# Fitting a nanobody to a DUF3240 protein

The surface this nanobody covered was a patch of helices, where aromatic and aliphatic side chains lay among charged ones and glycines left stretches of backbone exposed. It belonged to a DUF3240 domain-containing protein from Hyphomicrobiales.

Target sequence: MQIVEVFLPLDTGSGIPIEPEIIEGIVGGLADRFGGATAFTRAPADGLWKQGATMQKDRILIIEVMVSELDQGWWKKYRTKLEREFEQDEVLIRVTSCRTI

Starting nanobody: EVQLVESGGGLVKPGGSLRLSCAASGFTDDLDVLAWFRQAPGKEREFVSAIADDDYTVYADSVKGRFTISRDNAKNSLYLQMNSLRAEDTAVYYCARQNLFGSLRNPKFYTYWGQGTLVTVSS

The two are predicted to dock like this:
């Protein structure tokens, strides 16, 4: 089993908030395909790694799905499609190996 | 410009079979979902089946085991093989397409629709 985490900024690269209905669609589509998806918002944290500098932080949605087999080709295409659709230079997709009991 | 044109509807007796086709053109992105929806008179449009770019398929419970969705990307075509037809399957059947960023079963996430083809199942 592998956990796939999609890190989607809630604002486009142009600074425009992504419509809630679009976010609903992304989460729902992944949930339908992979049998469920969990989404949560990560709030910015003060006092991060960069001492003496304050960074502006985007609100981040993390969409988590669990997959039995990872199709890397499909996920790479999906990442590119997200980057294009939301005008992001880079969308992070993290994969973590896991097992269930 | 994306266009979807359904064909293959008609009149059939209960227990019969039909095969629907949908000719799709104007796609600029190969990551998509194609789907069949249907609408009976006086009812809301309901999900029938969907197939993604990688042949991942979903069926409504009411048609599972009787209907088979398929796609032929070389011909840009979507198909629905309908077997063991029942009177309750009588509806206008619509081909639809979304860009992968929507729930597969919810018609609100499908941005392109055909005009529909009528299927009548009657004695």
């Amino acid at each position: 089993m592998q956990i796939v985490e999609v890190f989607l900024p809630l604002d486009t690269g142009s600074g425009i908030p992504i419509e809630p209905e679009i976010i609903e669609g992304i989460v729902g589509g992944l949930a339908d395909r992979f049998g469920g998806a969990t989404a949560f918002t990560r709030a910015p944290a003060d006092g991060l790694w960069k001492q003496g500098a304050t960074m502006q932080k985007d609100r981040i949605l993390i969409i988590e799905v669990m997959v039995s087999e990872l199709d890397q080709g499909w996920w790479k295409k999906y990442r590119t499609k997200l980057e294009r659709e939301f005008e992001q230079d880079e969308v992070l997709i993290r994969v973590t190996s896991c097992r269930t009991i | 410009e994306v266009q979807l044109v359904e064909s293959g509807g008609g009149l059939v007796k209960p227990g019969g079979s039909l095969r629907l086709s949908c000719a799709a053109s104007g796609f600029t992105d190969d990551l998509d979902v194609l789907a069949w929806f249907r609408q009976a008179p006086g009812k809301e449009r309901e999900f029938v089946s969907a197939i993604a770019d990688d042949d991942y398929t979903v069926y409504a419970d009411s048609v599972k085991g009787r209907f088979t969705i398929s796609r032929d990307n070389a011909k840009n075509s979507l198909y629905l093989q309908m077997n063991s037809l029942r009177a309750e399957d009588t509806a206008v059947y619509y081909c639809a397409r979304q860009n992968l960023f929507g729930s597969l079963r919810n018609p609100k996430f499908y941005t392109y629709w055909g005009q529909g083809t009528l299927v009548t199942v009657s004695s």

Every structure and binding effect here was predicted from computer models, and none was measured. Numbering runs sequentially along each chain, without an antibody scheme, and CDR1, CDR2 and CDR3 are the nanobody's binding loops. Each round began from the current lead, initially the starting nanobody, and only changes that improved on it were kept.

## Round 1

The binder changed from D to E at position 54 in CDR2 and L to N at position 104 in CDR3. D54 had formed a salt bridge with target R33 and rested against W74, near the like-charged D71. L104 had touched target D32 and hydrogen-bonded to it through the backbone.

Following these changes, the binder was predicted to bind more weakly. N104 preserved the D32 contacts, but E54 found no stable partner, and binder L100 left target W74 and Y78. Position 54 looked the likelier cause, despite keeping its charge.

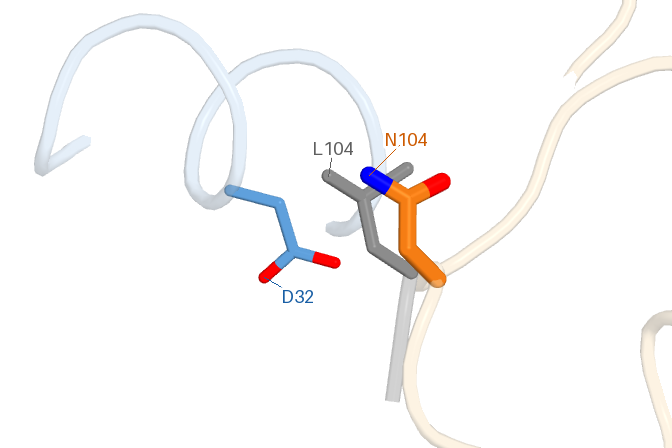
L to N at position 104 beside target D32, with the old side chain gray, the new one orange and the target blue. Here and below, any dashes link polar atoms that lie close in one sampled model; the discussion ignores those that don't recur across predictions.

## Round 2

Next came Y to L at position 56 in CDR2 and L to H at position 100 in CDR3. Y56 had leaned on target R33 and hydrogen-bonded to the backbone of D32 and R33. L100 had lain against target W74 and Y78.

The predicted effect was a looser hold. L56 still touched R33 but lacked the hydrogen bonds, while H100 only grazed target K81 and E85. The more polar histidine may have been a poor match for the aromatic patch.

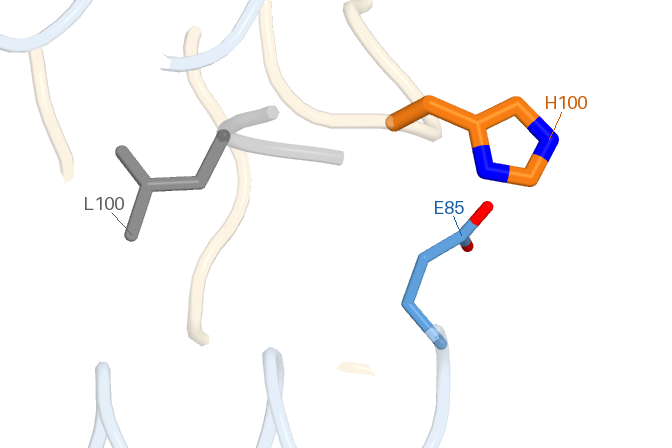
L to H at position 100 with target E85, the old binder overlaid on the new pose.

## Round 3

CDR3 took L to V at position 100 and F to V at position 101. L100 had met target W74 and Y78, while F101 had nestled among target I26, Y78, K81, L82 and E85.

This mutant was expected to bind less avidly than the current lead. V101 kept those neighbors and added a backbone hydrogen bond to E85, while V100 left the aromatic rings for E85. The smaller valines probably buried less hydrophobic surface.

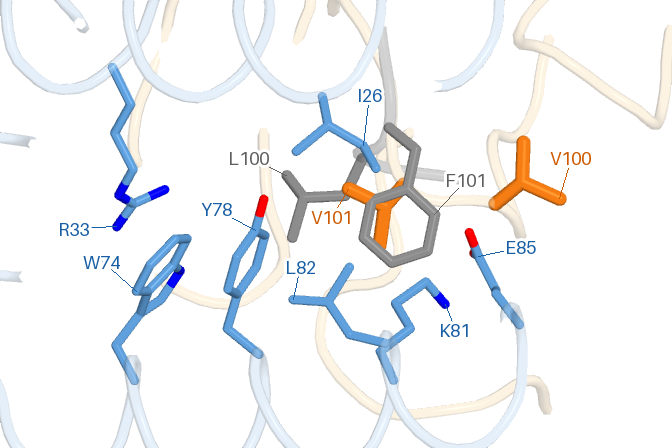
L to V at position 100 and F to V at position 101, among target residues including W74, Y78 and E85.

## Round 4

The changes were L to G at position 31 in CDR1 and D to P at position 53 in CDR2. L31 had pressed against target K77 and K81, whereas D53 had only brushed target R33 and W74.

With these changes, modelled binding was much weaker. G31 scarcely reached K81, P53 had no lasting contact, and binder D29 lost its salt bridge to target K81. Removing the leucine and altering the flexibility of both loops could each have contributed.

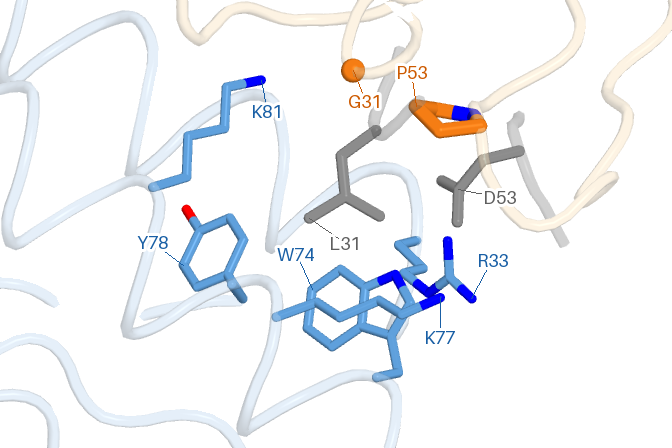
L to G at position 31 and D to P at position 53, with target R33, W74, K77, Y78 and K81.

## Round 5

This round paired Y to F at position 56 with F to P at position 101. Y56 had hydrogen-bonded to the target backbone at D32 and R33, and F101 had reached from target I26 to the helix carrying Y78 and L82.

The computed hold loosened. F56 stayed on R33 without the hydrogen bonds, and P101 retained only target Y78 and K81. Proline may also have bent the loop, since binder G102 lost its backbone hydrogen bond to target G25.

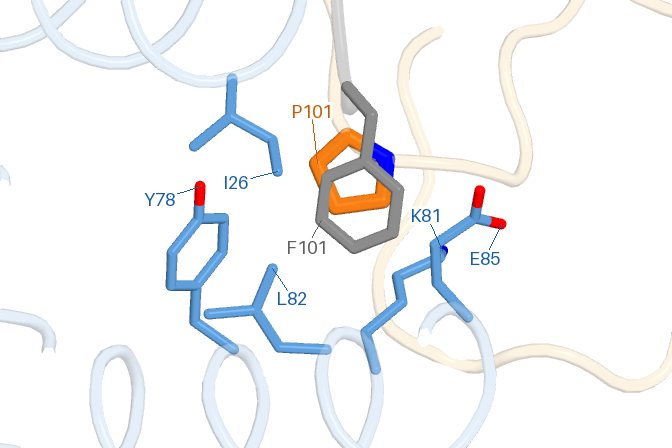
F to P at position 101, with target I26, Y78, K81, L82 and E85.

## Round 6

CDR3 received F to S at position 101 and F to Y at position 109. F101 had occupied the patch around target I26, Y78 and L82, and F109 had covered target E24 and G25.

The mutant was expected to bind far less avidly than the current lead. It could not be placed reliably on the target, so no contacts could explain the result. Losing the large ring at 101 was a plausible cause.

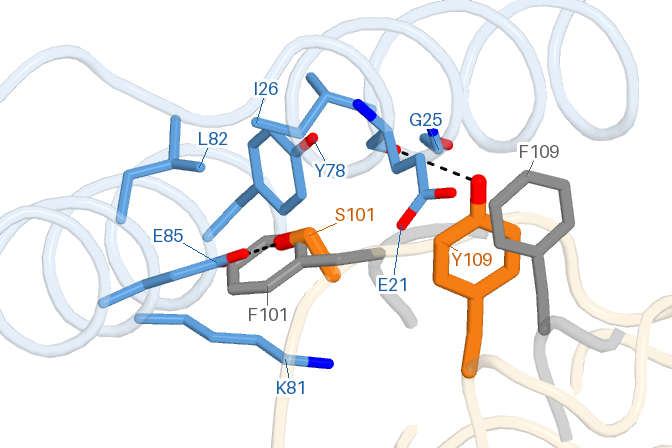
F to S at position 101 and F to Y at position 109, with target residues including E21, G25, Y78 and L82.

## Round 7

Here the changes were F to W at position 101 and G to N at position 102. F101 had sat by target I26, Y78 and L82, while G102 had shared a backbone hydrogen bond with target G25.

Afterward, the binder was predicted to bind more weakly. W101 settled against target G29, R33, W74 and Y78, and binder L100 moved to target K81 and E85. N102 touched G25 and hydrogen-bonded to the backbone of target I26. These plentiful contacts did not explain the decline.

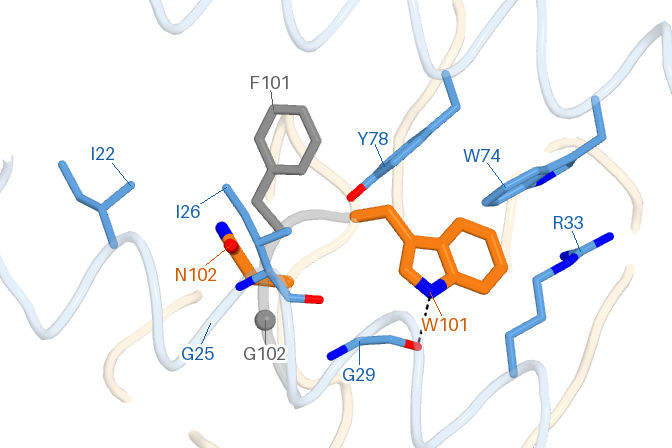
F to W at position 101 and G to N at position 102, with target residues including G25, I26, G29 and W74.

## Round 8

F to S at position 101 returned, now with L to F at position 104. The old phenylalanine had contacted the target's I26, Y78 and L82 patch, and the leucine had lain on target D32.

The predicted hold was far looser, and the binder's placement was too uncertain to read. Both designs carrying S101 had behaved this way, which cast suspicion on the small polar serine without isolating it.

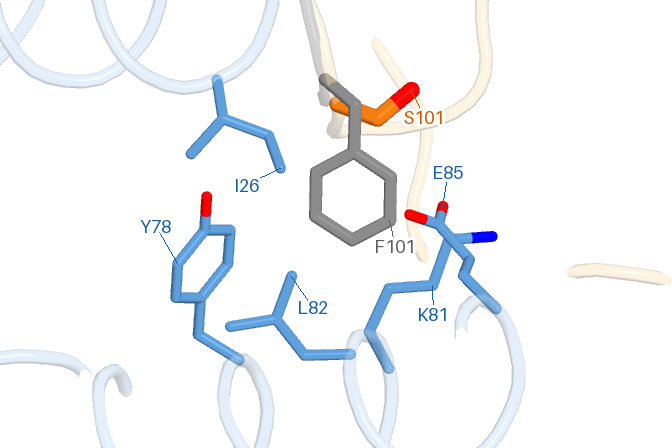
F to S at position 101, with target I26, Y78, K81, L82 and E85.

## Round 9

The binder took D to T at position 54 and S to D at position 103 in CDR3. D54 had paired with target R33, and S103 had rested on target G28.

This mutant was expected to bind much less avidly than the current lead. T54 lost the salt bridge. D103 made a backbone hydrogen bond with target G25 but brought its negative charge close to target D32. Lost attraction and added repulsion probably compounded each other.

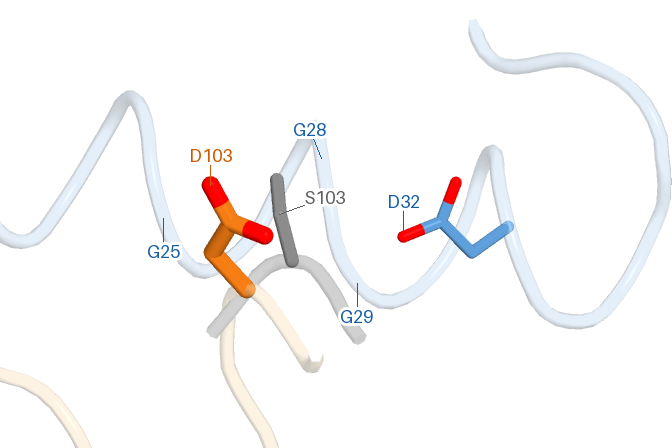
S to D at position 103, with target G25, G28, G29 and D32.

## Round 10

L to E at position 31 accompanied D to P at position 54. L31 had lain along target K77 and K81, and D54 had engaged target R33 and W74.

Following these changes, predicted binding was far weaker. E31 made no consistent contact despite the nearby lysines, and P54 only skimmed target R33 and D71. Binder D29 and L100 also lost their partners. The lysines may have served position 31 mainly as hydrocarbon surfaces.

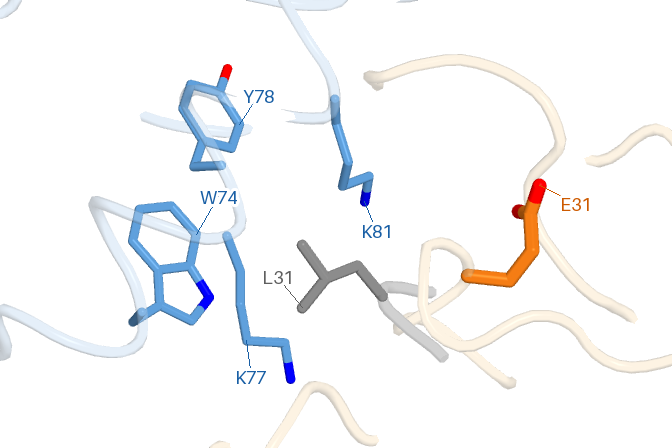
L to E at position 31, with target W74, K77, Y78 and K81.

## Round 11

CDR3 changed from L to Y at position 100 and K to D at position 108. L100 had touched target W74 and Y78, and K108 had formed a salt bridge with target E24.

The modelled effect was a looser hold. Y100 contacted W74 and hydrogen-bonded to target R33, but D108 had no regular partner. Reversing the charge beside an acidic stretch of the target likely contributed.

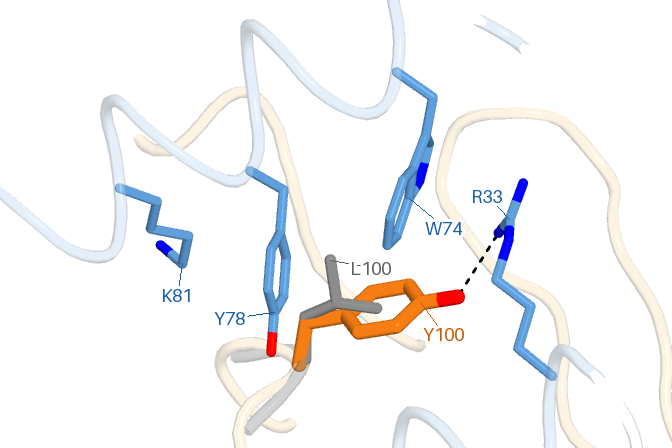
L to Y at position 100, with target R33, W74, Y78 and K81.

## Round 12

This round combined Y to F at position 56 and F to Y at position 109. Y56 had bonded to the target backbone at D32 and R33, and F109 had rested on target E24 and G25.

The mutant was expected to bind more avidly, and it became the current lead. F56 remained against R33. Y109 lay on target E21 and G25 and hydrogen-bonded to their backbone, while binder S103 gained a backbone bond to G25. These gains may have outweighed the bonds lost at 56. Each change had earlier appeared in a losing design that also replaced F101.

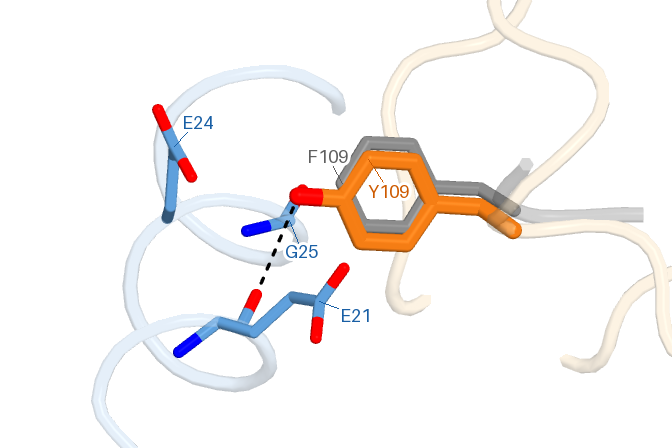
F to Y at position 109, with target E21, E24 and G25.

## Round 13

The new lead received F to Y at position 56 and F to D at position 101. F56 had leaned on target R33, and F101 on target I26, Y78, K81, L82 and E85.

With these changes, the binder was predicted to bind much more weakly. Y56 touched R33 without recovering its hydrogen bonds. D101 kept Y78 and formed salt bridges with R33 and K81, which apparently could not replace the ring's hydrophobic contact.

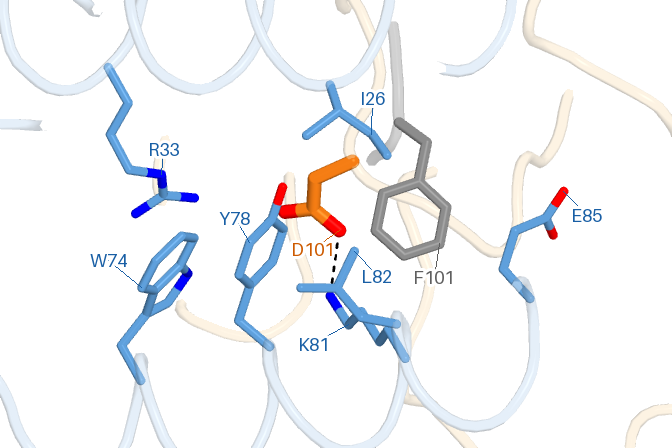
F to D at position 101, with target residues including R33, Y78 and K81.

## Round 14

Next were G to F at position 102 and L to Y at position 104. In the current lead, G102 had only grazed target G25 and G29, while L104 had held target D32.

The computed hold was about the same, so neither change was kept. F102 spread over target I22, G25 and I26, and Y104 preserved the D32 contacts. Binder L100 lost target Y78, perhaps offsetting the added contact.

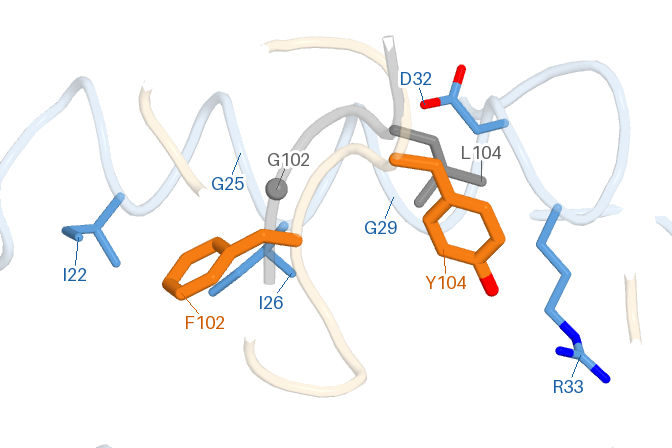
G to F at position 102 and L to Y at position 104, with target residues including I22, G25, I26 and D32.

## Round 15

The changes were F to Q at position 56 and L to W at position 100. F56 had covered target R33, and L100 had met target W74 and Y78.

This mutant was expected to bind far less avidly than the current lead. Q56 hardly reached target D32 and R33, although W100 contacted R33, W74 and Y78. Losing the ring against arginine may have mattered, but the contacts did not clearly explain so large a drop.

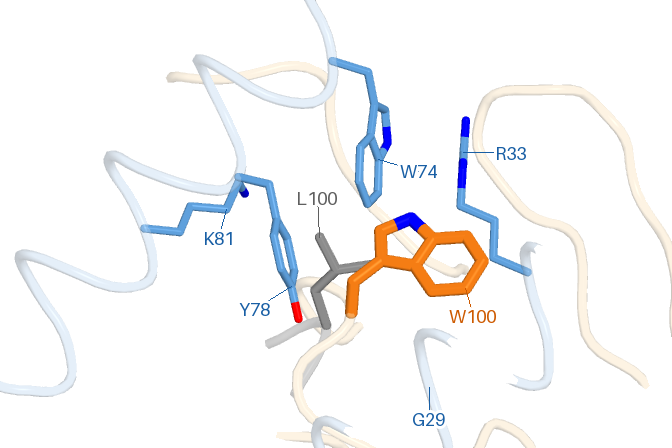
L to W at position 100, with target G29, R33, W74, Y78 and K81.

## Round 16

CDR3 took L to F at position 100 and G to Y at position 102. L100 had sat against target W74 and Y78, and G102 had brushed target G25 and G29.

Following these changes, the binder was predicted to bind more strongly and became the current lead. F100 met target Y78, K81 and L82, Y102 covered target I22, G25 and I26, and binder F101 shifted from I26 toward G29. Binder D53 also gained a salt bridge to target K77. The adjacent rings probably covered the hydrophobic surface more fully, though neither change was tested alone.

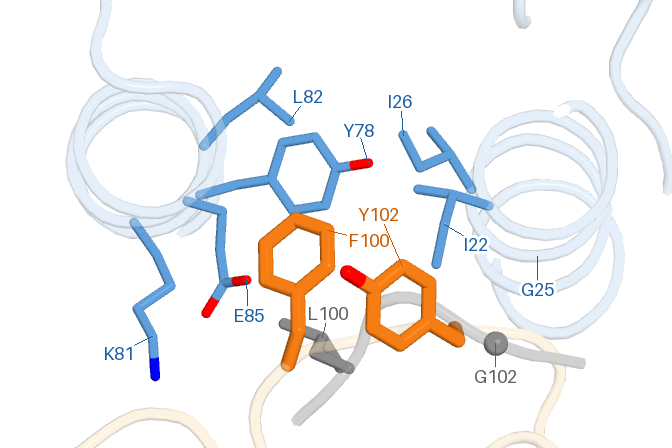
L to F at position 100 and G to Y at position 102, with target residues including I22, I26, Y78 and L82.

## Round 17

L to M at position 31 came with V to L at position 58 in CDR2. L31 had been touching target K77 and Y78, and V58 had lacked a stable contact.

The predicted hold was neither appreciably tighter nor looser, and the current lead stayed. M31 added target W74 and K81, while L58 reached target D32. The extra contacts seemed to offer little net benefit.

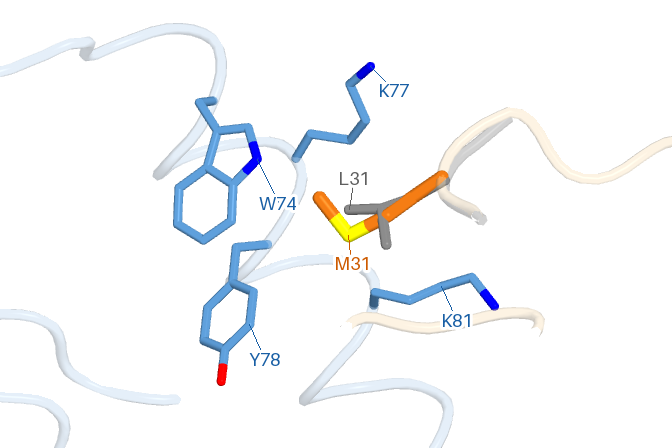
L to M at position 31, with target W74, K77, Y78 and K81.

## Round 18

CDR2 changed from A to D at position 52 and V to L at position 58. A52 had lightly touched target R33, and V58 had no consistent partner.

The mutant was expected to bind about as well as the current lead and was not kept. D52 hydrogen-bonded to target W74 and L58 met target D32, but binder D54 lost its salt bridge to R33. Gains and losses may have cancelled.

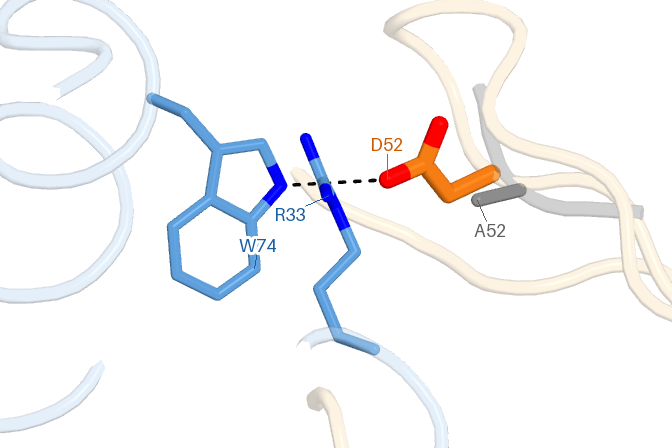
A to D at position 52, with target R33 and W74.

## The resulting design

The best design came from round 16 and was predicted to bind far better than the start. It carried Y to F at position 56, L to F at position 100, G to Y at position 102 and F to Y at position 109, and its interface was modelled with confidence.

Final nanobody: EVQLVESGGGLVKPGGSLRLSCAASGFTDDLDVLAWFRQAPGKEREFVSAIADDDFTVYADSVKGRFTISRDNAKNSLYLQMNSLRAEDTAVYYCARQNFFYSLRNPKYYTYWGQGTLVTVSS

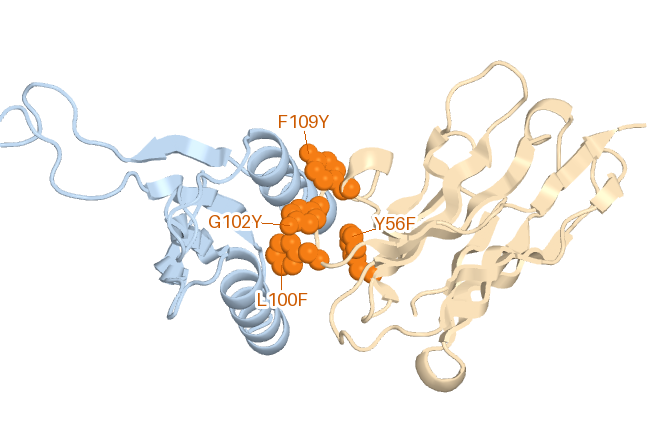
The whole final complex, with the target pale blue, the binder pale orange and side chains that differ from the start as orange spheres.

## What this target wants from a binder

The predictions favored an aromatic core in CDR3: F100 against target Y78, K81 and L82, F101 against target G29, R33, W74 and Y78, and Y102 over target I22, G25 and I26. Every design that replaced F101 fared worse, and extra bulk was no guarantee, since both designs introducing tryptophan also lost.

Around that core, they favored a tyrosine at 109 to hydrogen-bond with the target backbone, a phenylalanine at 56 against target R33, and leucine or methionine at 31. Charges complemented the target, with binder D29, D53 and D54 facing target K81, K77 and R33, respectively, and binder K108 facing target E21. Position 104 bonded to target D32 through its backbone and appeared less particular about its side chain.

Because changes came in pairs, these individual preferences remain inferences. The predictions argued against small or polar residues at 101, glycine or glutamate at 31, replacing the aspartate at 54, acids at 103 or 108, and proline at 53, 54 or 101.